# Side-chain replacements in a nanobody against an S1 motif protein

The starting design is a 120-residue nanobody, modelled with its three CDR loops and part of its framework against the strands, loops and a helical stretch of its target. That target is an S1 motif domain-containing protein from Bacillota, possibly just one domain of it.

Target sequence: MRERKRVSPRERDLKKQLFEKERPALNVKRGDLLKGRIYNVTDEGAFVFTEENHVGYIHPLEQDGPLKKGMVVEARVTFVRADGRVNLSLRPLKETARVVDAEKIVEYMKKRNGSMPFNDSTPPEVIKEKFGISKAAFKRALGKLFREGLIEDREGWITLK

Starting nanobody: QVQLQESGGGLVQPGGSLRLSCAASGSTSGIYYMGWYRQAPGKQREQVATINSGGVAAYADSVKGRFTISRDNAKNTVYLQMNSLKPEDTAVYYCNAVRFLSELTSIQSWGQGTQVTVSS

The predicted pose of the binder on its target:
Amino acid sequence: MRERKRVSPRERDLKKQLFEKERPALNVKRGDLLKGRIYNVTDEGAFVFTEENHVGYIHPLEQDGPLKKGMVVEARVTFVRADGRVNLSLRPLKETARVVDAEKIVEYMKKRNGSMPFNDSTPPEVIKEKFGISKAAFKRALGKLFREGLIEDREGWITLK
Amino acid sequence: QVQLQESGGGLVQPGGSLRLSCAASGSTSGIYYMGWYRQAPGKQREQVATINSGGVAAYADSVKGRFTISRDNAKNTVYLQMNSLKPEDTAVYYCNAVRFLSELTSIQSWGQGTQVTVSS
Repeated sequence: MRERKRVSPRERDLKKQLFEKERPALNVKRGDLLKGRIYNVTDEGAFVFTEENHVGYIHPLEQDGPLKKGMVVEARVTFVRADGRVNLSLRPLKETARVVDAEKIVEYMKKRNGSMPFNDSTPPEVIKEKFGISKAAFKRALGKLFREGLIEDREGWITLK
Repeated sequence: QVQLQESGGGLVQPGGSLRLSCAASGSTSGIYYMGWYRQAPGKQREQVATINSGGVAAYADSVKGRFTISRDNAKNTVYLQMNSLKPEDTAVYYCNAVRFLSELTSIQSWGQGTQVTVSS
């Protein structure tokens, strides 16, 4: 390492260089697919510089598997921010809903000592009343929770593990 | 804090031109975007044009080819040259500046607005 700590254009100010090229997402809308490269990953999420020179943000709950700096991704716009940047998702639309619905179910069970009497046999109208979702959505959310080992079926009662 | 002062609005006939100016003062370090929004009576405020510190501009489709945004970083001033004006361009035009505190958080500053009226 030379005593002069000159950083290459890539190393010196990569974020500054991206910022200088950045275009606000003025004509982007929710649902658009944007391709880009992950330029930063933090505890708050992953940040993408798209081919259109937009900055995008992927919340951890909208990620599909681990993300690393340098990865190329194609992501769906979930929200166009007033500051000209975008929120993105790597999850299919149904998978995002499934995560939200699963969280509703878990929160319901937590209020009732970790269990509930509702399952795949519960009538759709009861599911809609209790959770505000369709029976199909409920079944998909239960499937997710079972696959992840977070719940079990004990004689018709669904119980948090 | 960033203060924004707009000028250049007025009354003009269809097909005419106006040039809006917006000067930023105060804590101007770190301003990334400057730009223009407009709000017509009974409508929501909409983004018109934005320019970053490197001179990269973006435009709403409704004004492409007719409006040009430019920026003088030394003066912390943004300009909007509006040509081929139409009655549909009638609105209050607001200057905007965006400063990012982090990759997730921004602060926006707004001018008071300047009236542009396009009428025969």

Residues are numbered sequentially along each chain, not by an antibody scheme. Every structure and binding change here comes from a computational model, not from measurement.

The binder's CDR1 rests on the target's Phe19, Glu22 and Pro24, and CDR2 follows the stretch from Glu20 to Asn27. CDR3 meets the loop around Asp83 and reaches across to Tyr39, Phe47 and Tyr57. Each variant is made from, and compared with, the best design so far, called the parent sequence.

## S53T

The binder's Ser53, in CDR2, has no steady contact with the target.

Q: Is S53T predicted to make the nanobody a weaker binder?

A: No, predicted binding is about the same. Thr53 makes no steady contact either, so its extra methyl group probably has little to act on. The parent sequence stays.

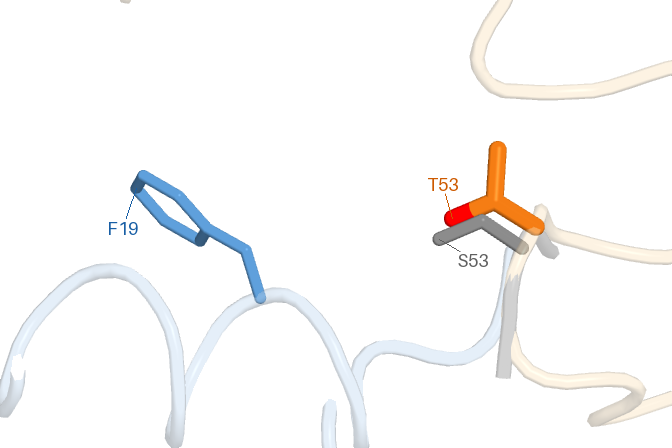
S53T near the target's Phe19, with the old side chain gray, the new one orange and target residues blue. In every panel, a dashed line is a polar contact in that particular model; the text counts only contacts that most of the models share.

## S106Y and Q108A

In CDR3, Ser106 hydrogen-bonds to and packs against the target's Asp83, while Gln108 grazes Ala82 and Asp83.

Q: Should this variant bind more tightly or more loosely than the parent sequence?

A: More loosely, by prediction, and it is set aside. The model finds no reliable placement, so new contacts are unknown. Tyrosine may be too large to stand in for serine beside Asp83, though shortening Gln108 could also contribute.

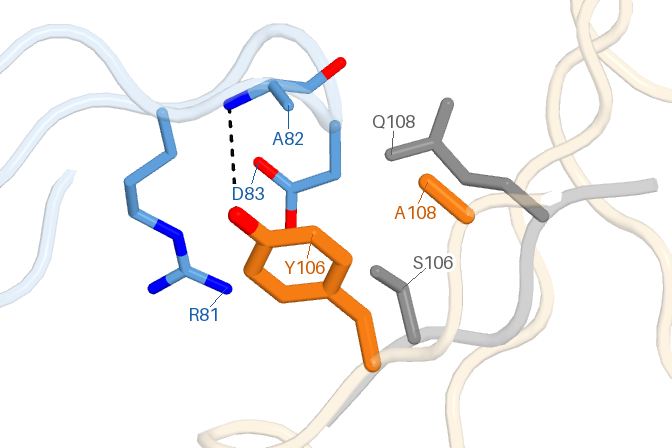
S106Y and Q108A beside the target's Arg81, Ala82 and Asp83.

## F100L and E103G

CDR3's Phe100 packs against the target's Asp83 and Arg85. The binder's Glu103 forms a salt bridge with Lys15, hydrogen-bonds to Tyr39 and Asn40, and lies against Tyr39 and Phe47.

Q: Are F100L and E103G likely to reinforce the interaction?

A: No, it is predicted to be greatly undermined, and the variant is dropped. Its position on the target is uncertain. Glycine removes the carboxylate and loosens the loop, while leucine lacks phenylalanine's flat face. Either could be costly.

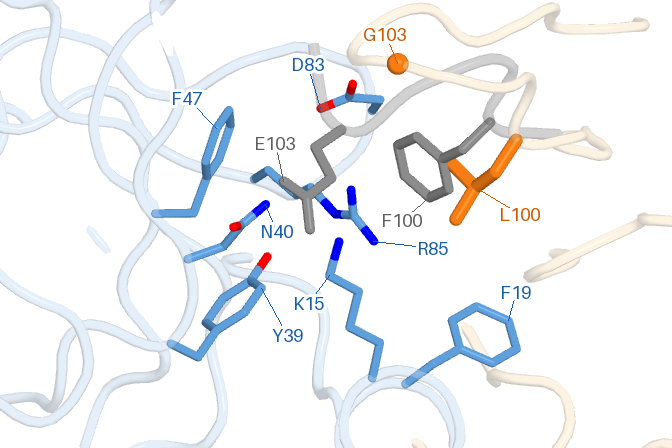
F100L and E103G laid onto the parent's pose, among the target's Lys15, Phe19, Tyr39, Asn40, Phe47, Asp83 and Arg85.

## Y32M and L104S

Tyr32 in CDR1 rests on the target's Phe19. Leu104 in CDR3 packs against Glu44, Phe47 and Tyr57, and its backbone hydrogen-bonds to Arg81.

Q: Do Y32M and L104S weaken predicted binding?

A: Yes, so the parent sequence stays. No dependable arrangement emerges. Small, polar serine is probably a poor cover for the target's aromatic patch, but the loss of the ring at binder position 32 may matter too.

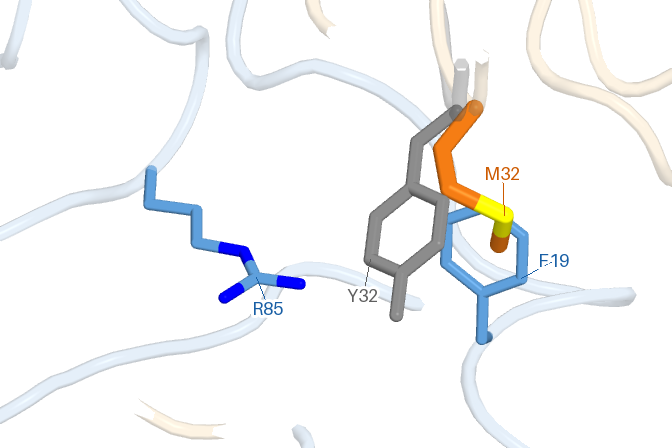
Y32M laid onto the parent's pose, near the target's Phe19 and Arg85.

## R99Q

The binder's Arg99 lies in CDR3 without lasting contact with the target.

Q: Is the R99Q variant expected to hold more tightly or more loosely?

A: Neither; it is predicted to bind about as well. Gln99 also stays clear of the target, suggesting that the positive charge contributes little. The parent sequence is unchanged.

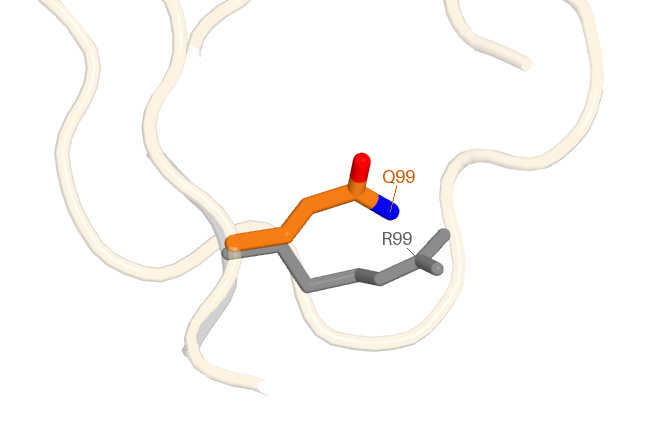
R99Q, with no target residue close enough to be drawn.

## S106R and Q108R

These replacements put arginine in place of the binder's Ser106, which hydrogen-bonds to the target's Asp83, and Gln108, which brushes Ala82 and Asp83.

Q: Is the interaction likely to be reinforced by S106R and Q108R?

A: No, the model predicts a large loss and cannot settle on a placement. Arginine could in principle pair with Asp83, but the target's Arg81 and Arg85 are nearby, so bulk and charge repulsion are both plausible causes. Neither replacement is kept.

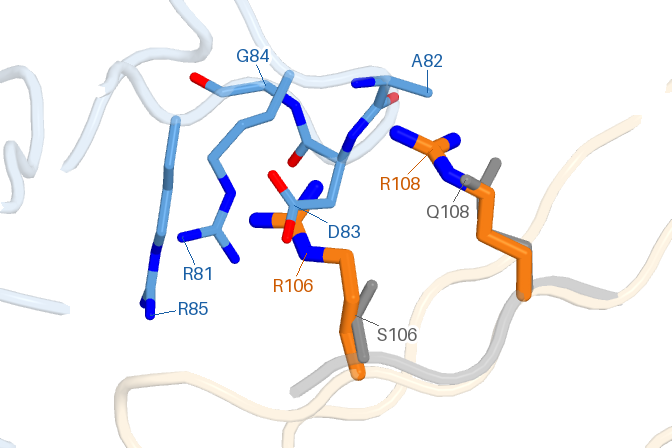
S106R and Q108R laid onto the parent's pose, beside the target's Arg81 through Arg85.

## V98K and S106N

CDR3's Val98 and Ser106 both pack against the target's Asp83, with the serine adding a hydrogen bond.

Q: Do V98K and S106N make a weaker binder in the model?

A: Yes, much weaker, with no trustworthy pose, and the parent sequence stays. Both new side chains are longer and may crowd Asp83 despite their ability to bond with it. Position 106 has not been changed alone, so its share is uncertain.

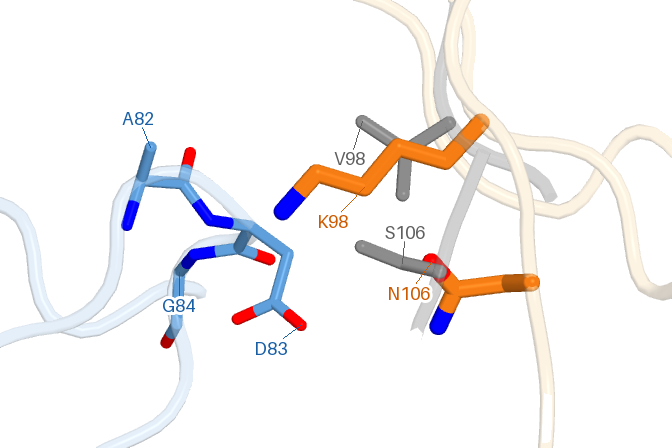
V98K and S106N laid onto the parent's pose, near the target's Ala82, Asp83 and Gly84.

## Y33F and R99Q

Tyr33 in CDR1 hydrogen-bonds to the target's Glu22 and packs against Glu22 and Pro24. The binder's Arg99 has no steady partner.

Q: Would you expect tighter or looser binding from this pair?

A: Predicted binding is much tighter, and this variant becomes the parent sequence. Phe33 gives up the hydrogen bond, keeps the packing and also meets the target's Asp83 and Gly84. Gln99 remains out of contact. Since R99Q alone made little difference, Y33F is the likely source. Without a hydroxyl to accommodate, the ring may sit more snugly between the two target loops.

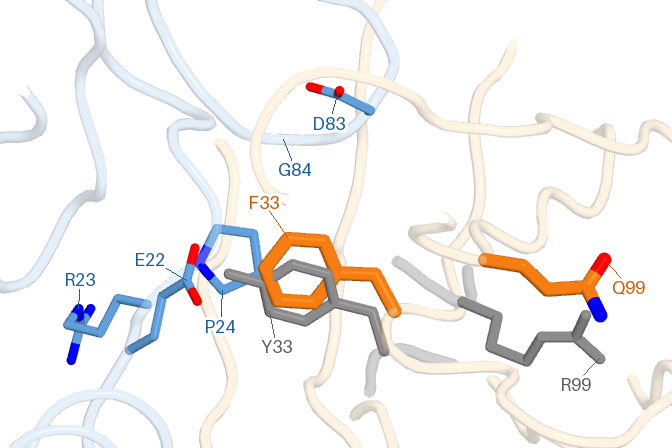
Y33F and R99Q, with the target's Glu22, Arg23, Pro24, Asp83 and Gly84.

## I51T and A58L

In CDR2, Ile51 only skims the target's Pro24, and Ala58 packs against Leu26.

Q: Are I51T and A58L likely to strengthen the interface?

A: No, it is predicted to be far weaker, and the variant is discarded. Its pose is unreliable. Leucine may overfill the space beside Leu26, or threonine may disturb the nonpolar packing that supports CDR2.

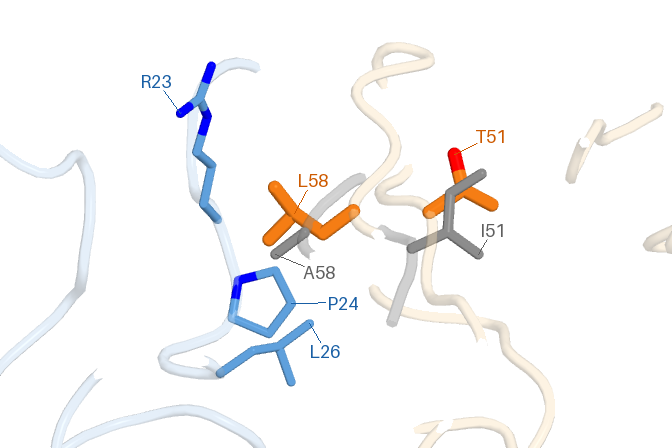
I51T and A58L near the target's Arg23, Pro24 and Leu26.

## F33Y and Y59A

The binder's Phe33 packs against the target's Glu22, Pro24, Asp83 and Gly84. Tyr59 in CDR2 hydrogen-bonds to Asn27 through its backbone.

Q: Is this variant predicted to be a weaker binder?

A: Yes, by a wide margin, so the parent sequence stays. Tyr33 regains the hydrogen bond to Glu22 and still touches Pro24 and Asp83, but loses Gly84. Ala59 keeps the backbone bond. This fits a preference for phenylalanine at position 33, although removing Tyr59's ring may add to the loss.

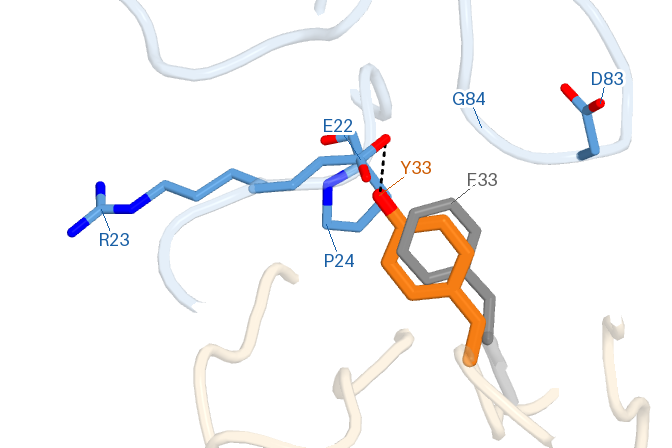
F33Y among the target's Glu22, Arg23, Pro24, Asp83 and Gly84.

## F33I and T50V

The binder's Phe33 spans the target's Pro24 and Asp83 loops, and Thr50 in CDR2 also rests on Pro24.

Q: Do F33I and T50V point to tighter or looser binding?

A: Far looser, in the prediction, and neither is carried forward. The model cannot place the variant with confidence. Branched isoleucine may fail to fill the space of a flat ring, while valine matches threonine's shape but removes a possibly useful hydroxyl.

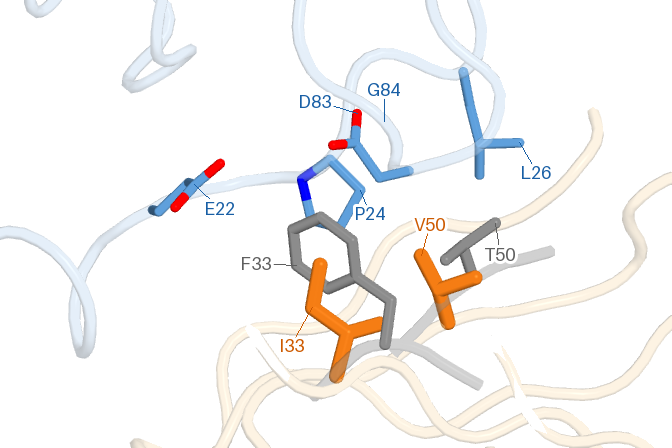
F33I and T50V with the target's Glu22, Pro24, Leu26, Asp83 and Gly84.

## F33L and V98K

The binder's Phe33 and Val98 both touch the target's Asp83, and the ring also covers Glu22, Pro24 and Gly84.

Q: Is the interaction likely to be reinforced by F33L and V98K?

A: No, a large predicted loss leaves the parent sequence in place. Again the pose is uncertain. Leucine may be too small to bridge the loops, but V98K also appeared in an earlier, much poorer variant and could account for the result.

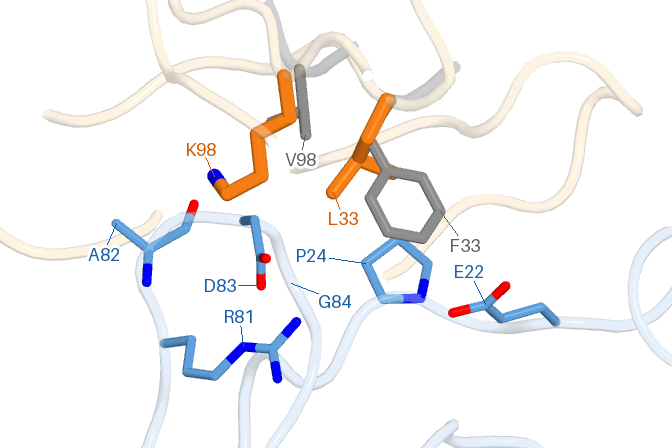
F33L and V98K laid onto the parent's pose, near the target's Glu22, Pro24 and Arg81 through Gly84.

## Y32R and F33Y

In the current parent sequence, Tyr32 hydrogen-bonds to the target's Phe19 backbone and to Glu22, against which it also packs. The neighbouring Phe33 reaches from Glu22 and Pro24 to Asp83 and Gly84.

Q: Do Y32R and F33Y lower the predicted affinity?

A: Yes, and the variant is set aside. Arg32 packs against Phe19 and forms a salt bridge with Glu22, but comes close to the target's like-charged Arg85. Tyr33 again bonds to Glu22 and loses Gly84, while the binder's Glu103 loses its hydrogen bond to Asn40. Repulsion, a poorer ring fit or both may outweigh the new polar contacts.

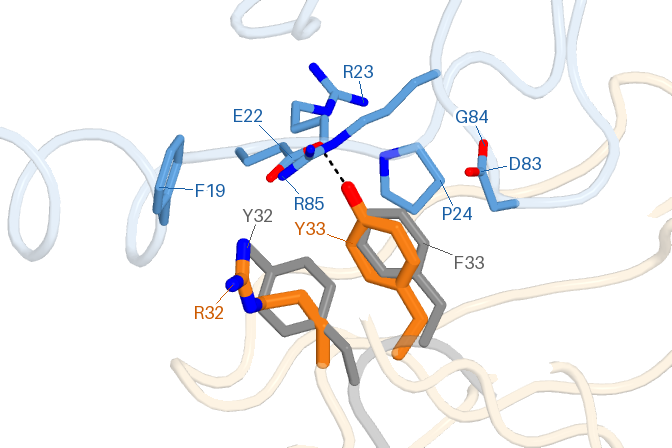
Y32R and F33Y among the target's Phe19, Glu22, Arg23, Pro24, Asp83, Gly84 and Arg85.

## S53T and I107V

Neither Ser53 in CDR2 nor Ile107 in CDR3 touches the target steadily.

Q: Should this pair bind more tightly or more loosely than the parent sequence?

A: More tightly, by prediction, and it becomes the new parent sequence. Neither new residue makes steady contact, although the binder's Val56 now packs against the target's Lys21. The contacts do not clearly explain the gain. S53T alone was neutral in the starting design, which hints at I107V, but that replacement is never tested alone.

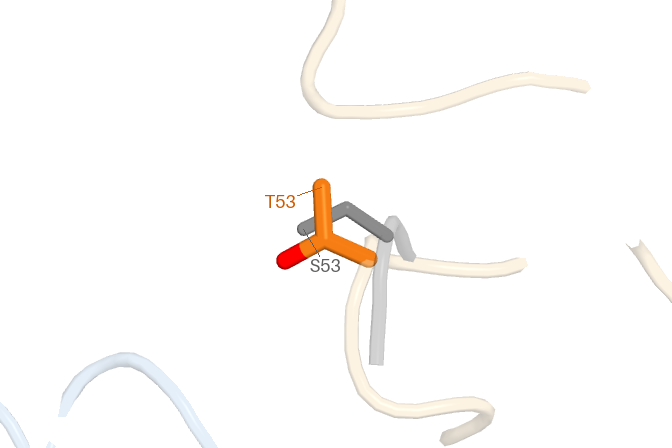
S53T, with no target residue near enough to be drawn.

## V56W and V98Y

Val56 in CDR2 lies against the target's Lys21 and Arg23, and Val98 in CDR3 against Asp83.

Q: Are V56W and V98Y likely to reinforce the interaction?

A: No, it is predicted to suffer greatly, and both valines stay. No convincing pose is found. Aromatic rings can pack well on lysine and arginine, but one or both of these sites may lack the room.

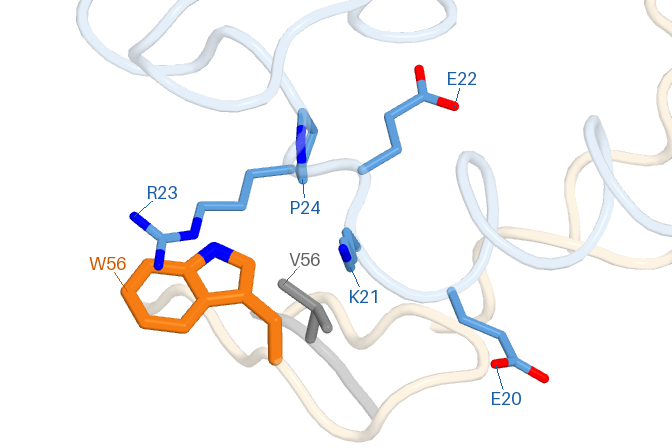
V56W beside the target's Glu20 through Pro24.

## Y32H

The binder's Tyr32 hydrogen-bonds to the target's Phe19 backbone and Glu22, and packs against Glu22.

Q: Does Y32H make the nanobody a weaker binder in the model?

A: No, a stronger one, and the replacement is kept. His32 packs against Phe19 and retains a hydrogen bond to Glu22. The binder's Asn52 gains a bond to the Phe19 backbone, and Ala58 regains contact with Pro24. The smaller, mostly neutral ring may let CDR2 settle closer while avoiding repulsion from the target's Arg85.

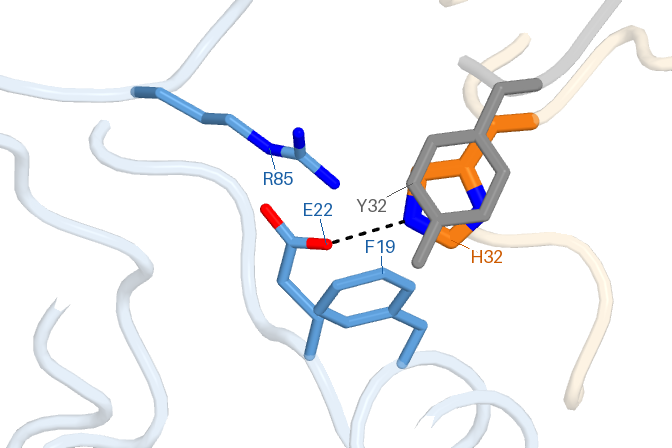
Y32H with the target's Phe19, Glu22 and Arg85.

## The resulting design

The best design carries Y32H, Y33F, S53T, R99Q and I107V. It is predicted to bind far better than the start, and its interface is modelled with confidence.

Final nanobody: QVQLQESGGGLVQPGGSLRLSCAASGSTSGIHFMGWYRQAPGKQREQVATINTGGVAAYADSVKGRFTISRDNAKNTVYLQMNSLKPEDTAVYYCNAVQFLSELTSVQSWGQGTQVTVSS

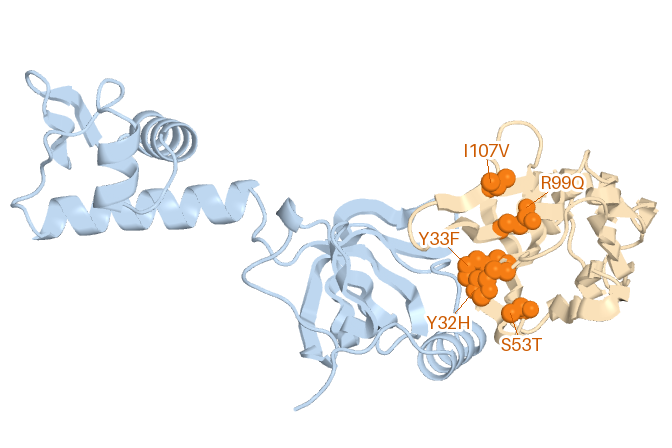
The whole final complex, with the target pale blue, the binder pale orange and side chains that differ from the start as orange spheres.

## What this target wants from a binder

The predictions favor a compact, hydrogen-bonding ring at binder position 32, against the target's Phe19 and Glu22. At position 33 they favor phenylalanine, bridging Glu22 and Pro24 to Asp83 and Gly84. These are the best-supported preferences; those that follow rest on modelled contacts and paired replacements.

In CDR3, the predictions favor compact Val98 and Ser106 around the target's Asp83, with aromatic Phe100 against Asp83 and Arg85. Acidic Glu103 suits Lys15, Tyr39 and Asn40, and nonpolar Leu104 suits Phe47 and Tyr57. In CDR2, small side chains at 50, 56 and 58 fit along the target's Lys21 to Leu26, while Asn52 bonds to its backbone.

The predictions weigh against extra bulk at these close contacts, against stripping down positions 103 and 104, and against positive charge near the target's Arg81 and Arg85. A new hydrogen bond or salt bridge does not guarantee better predicted binding here, and close fit appears to matter more.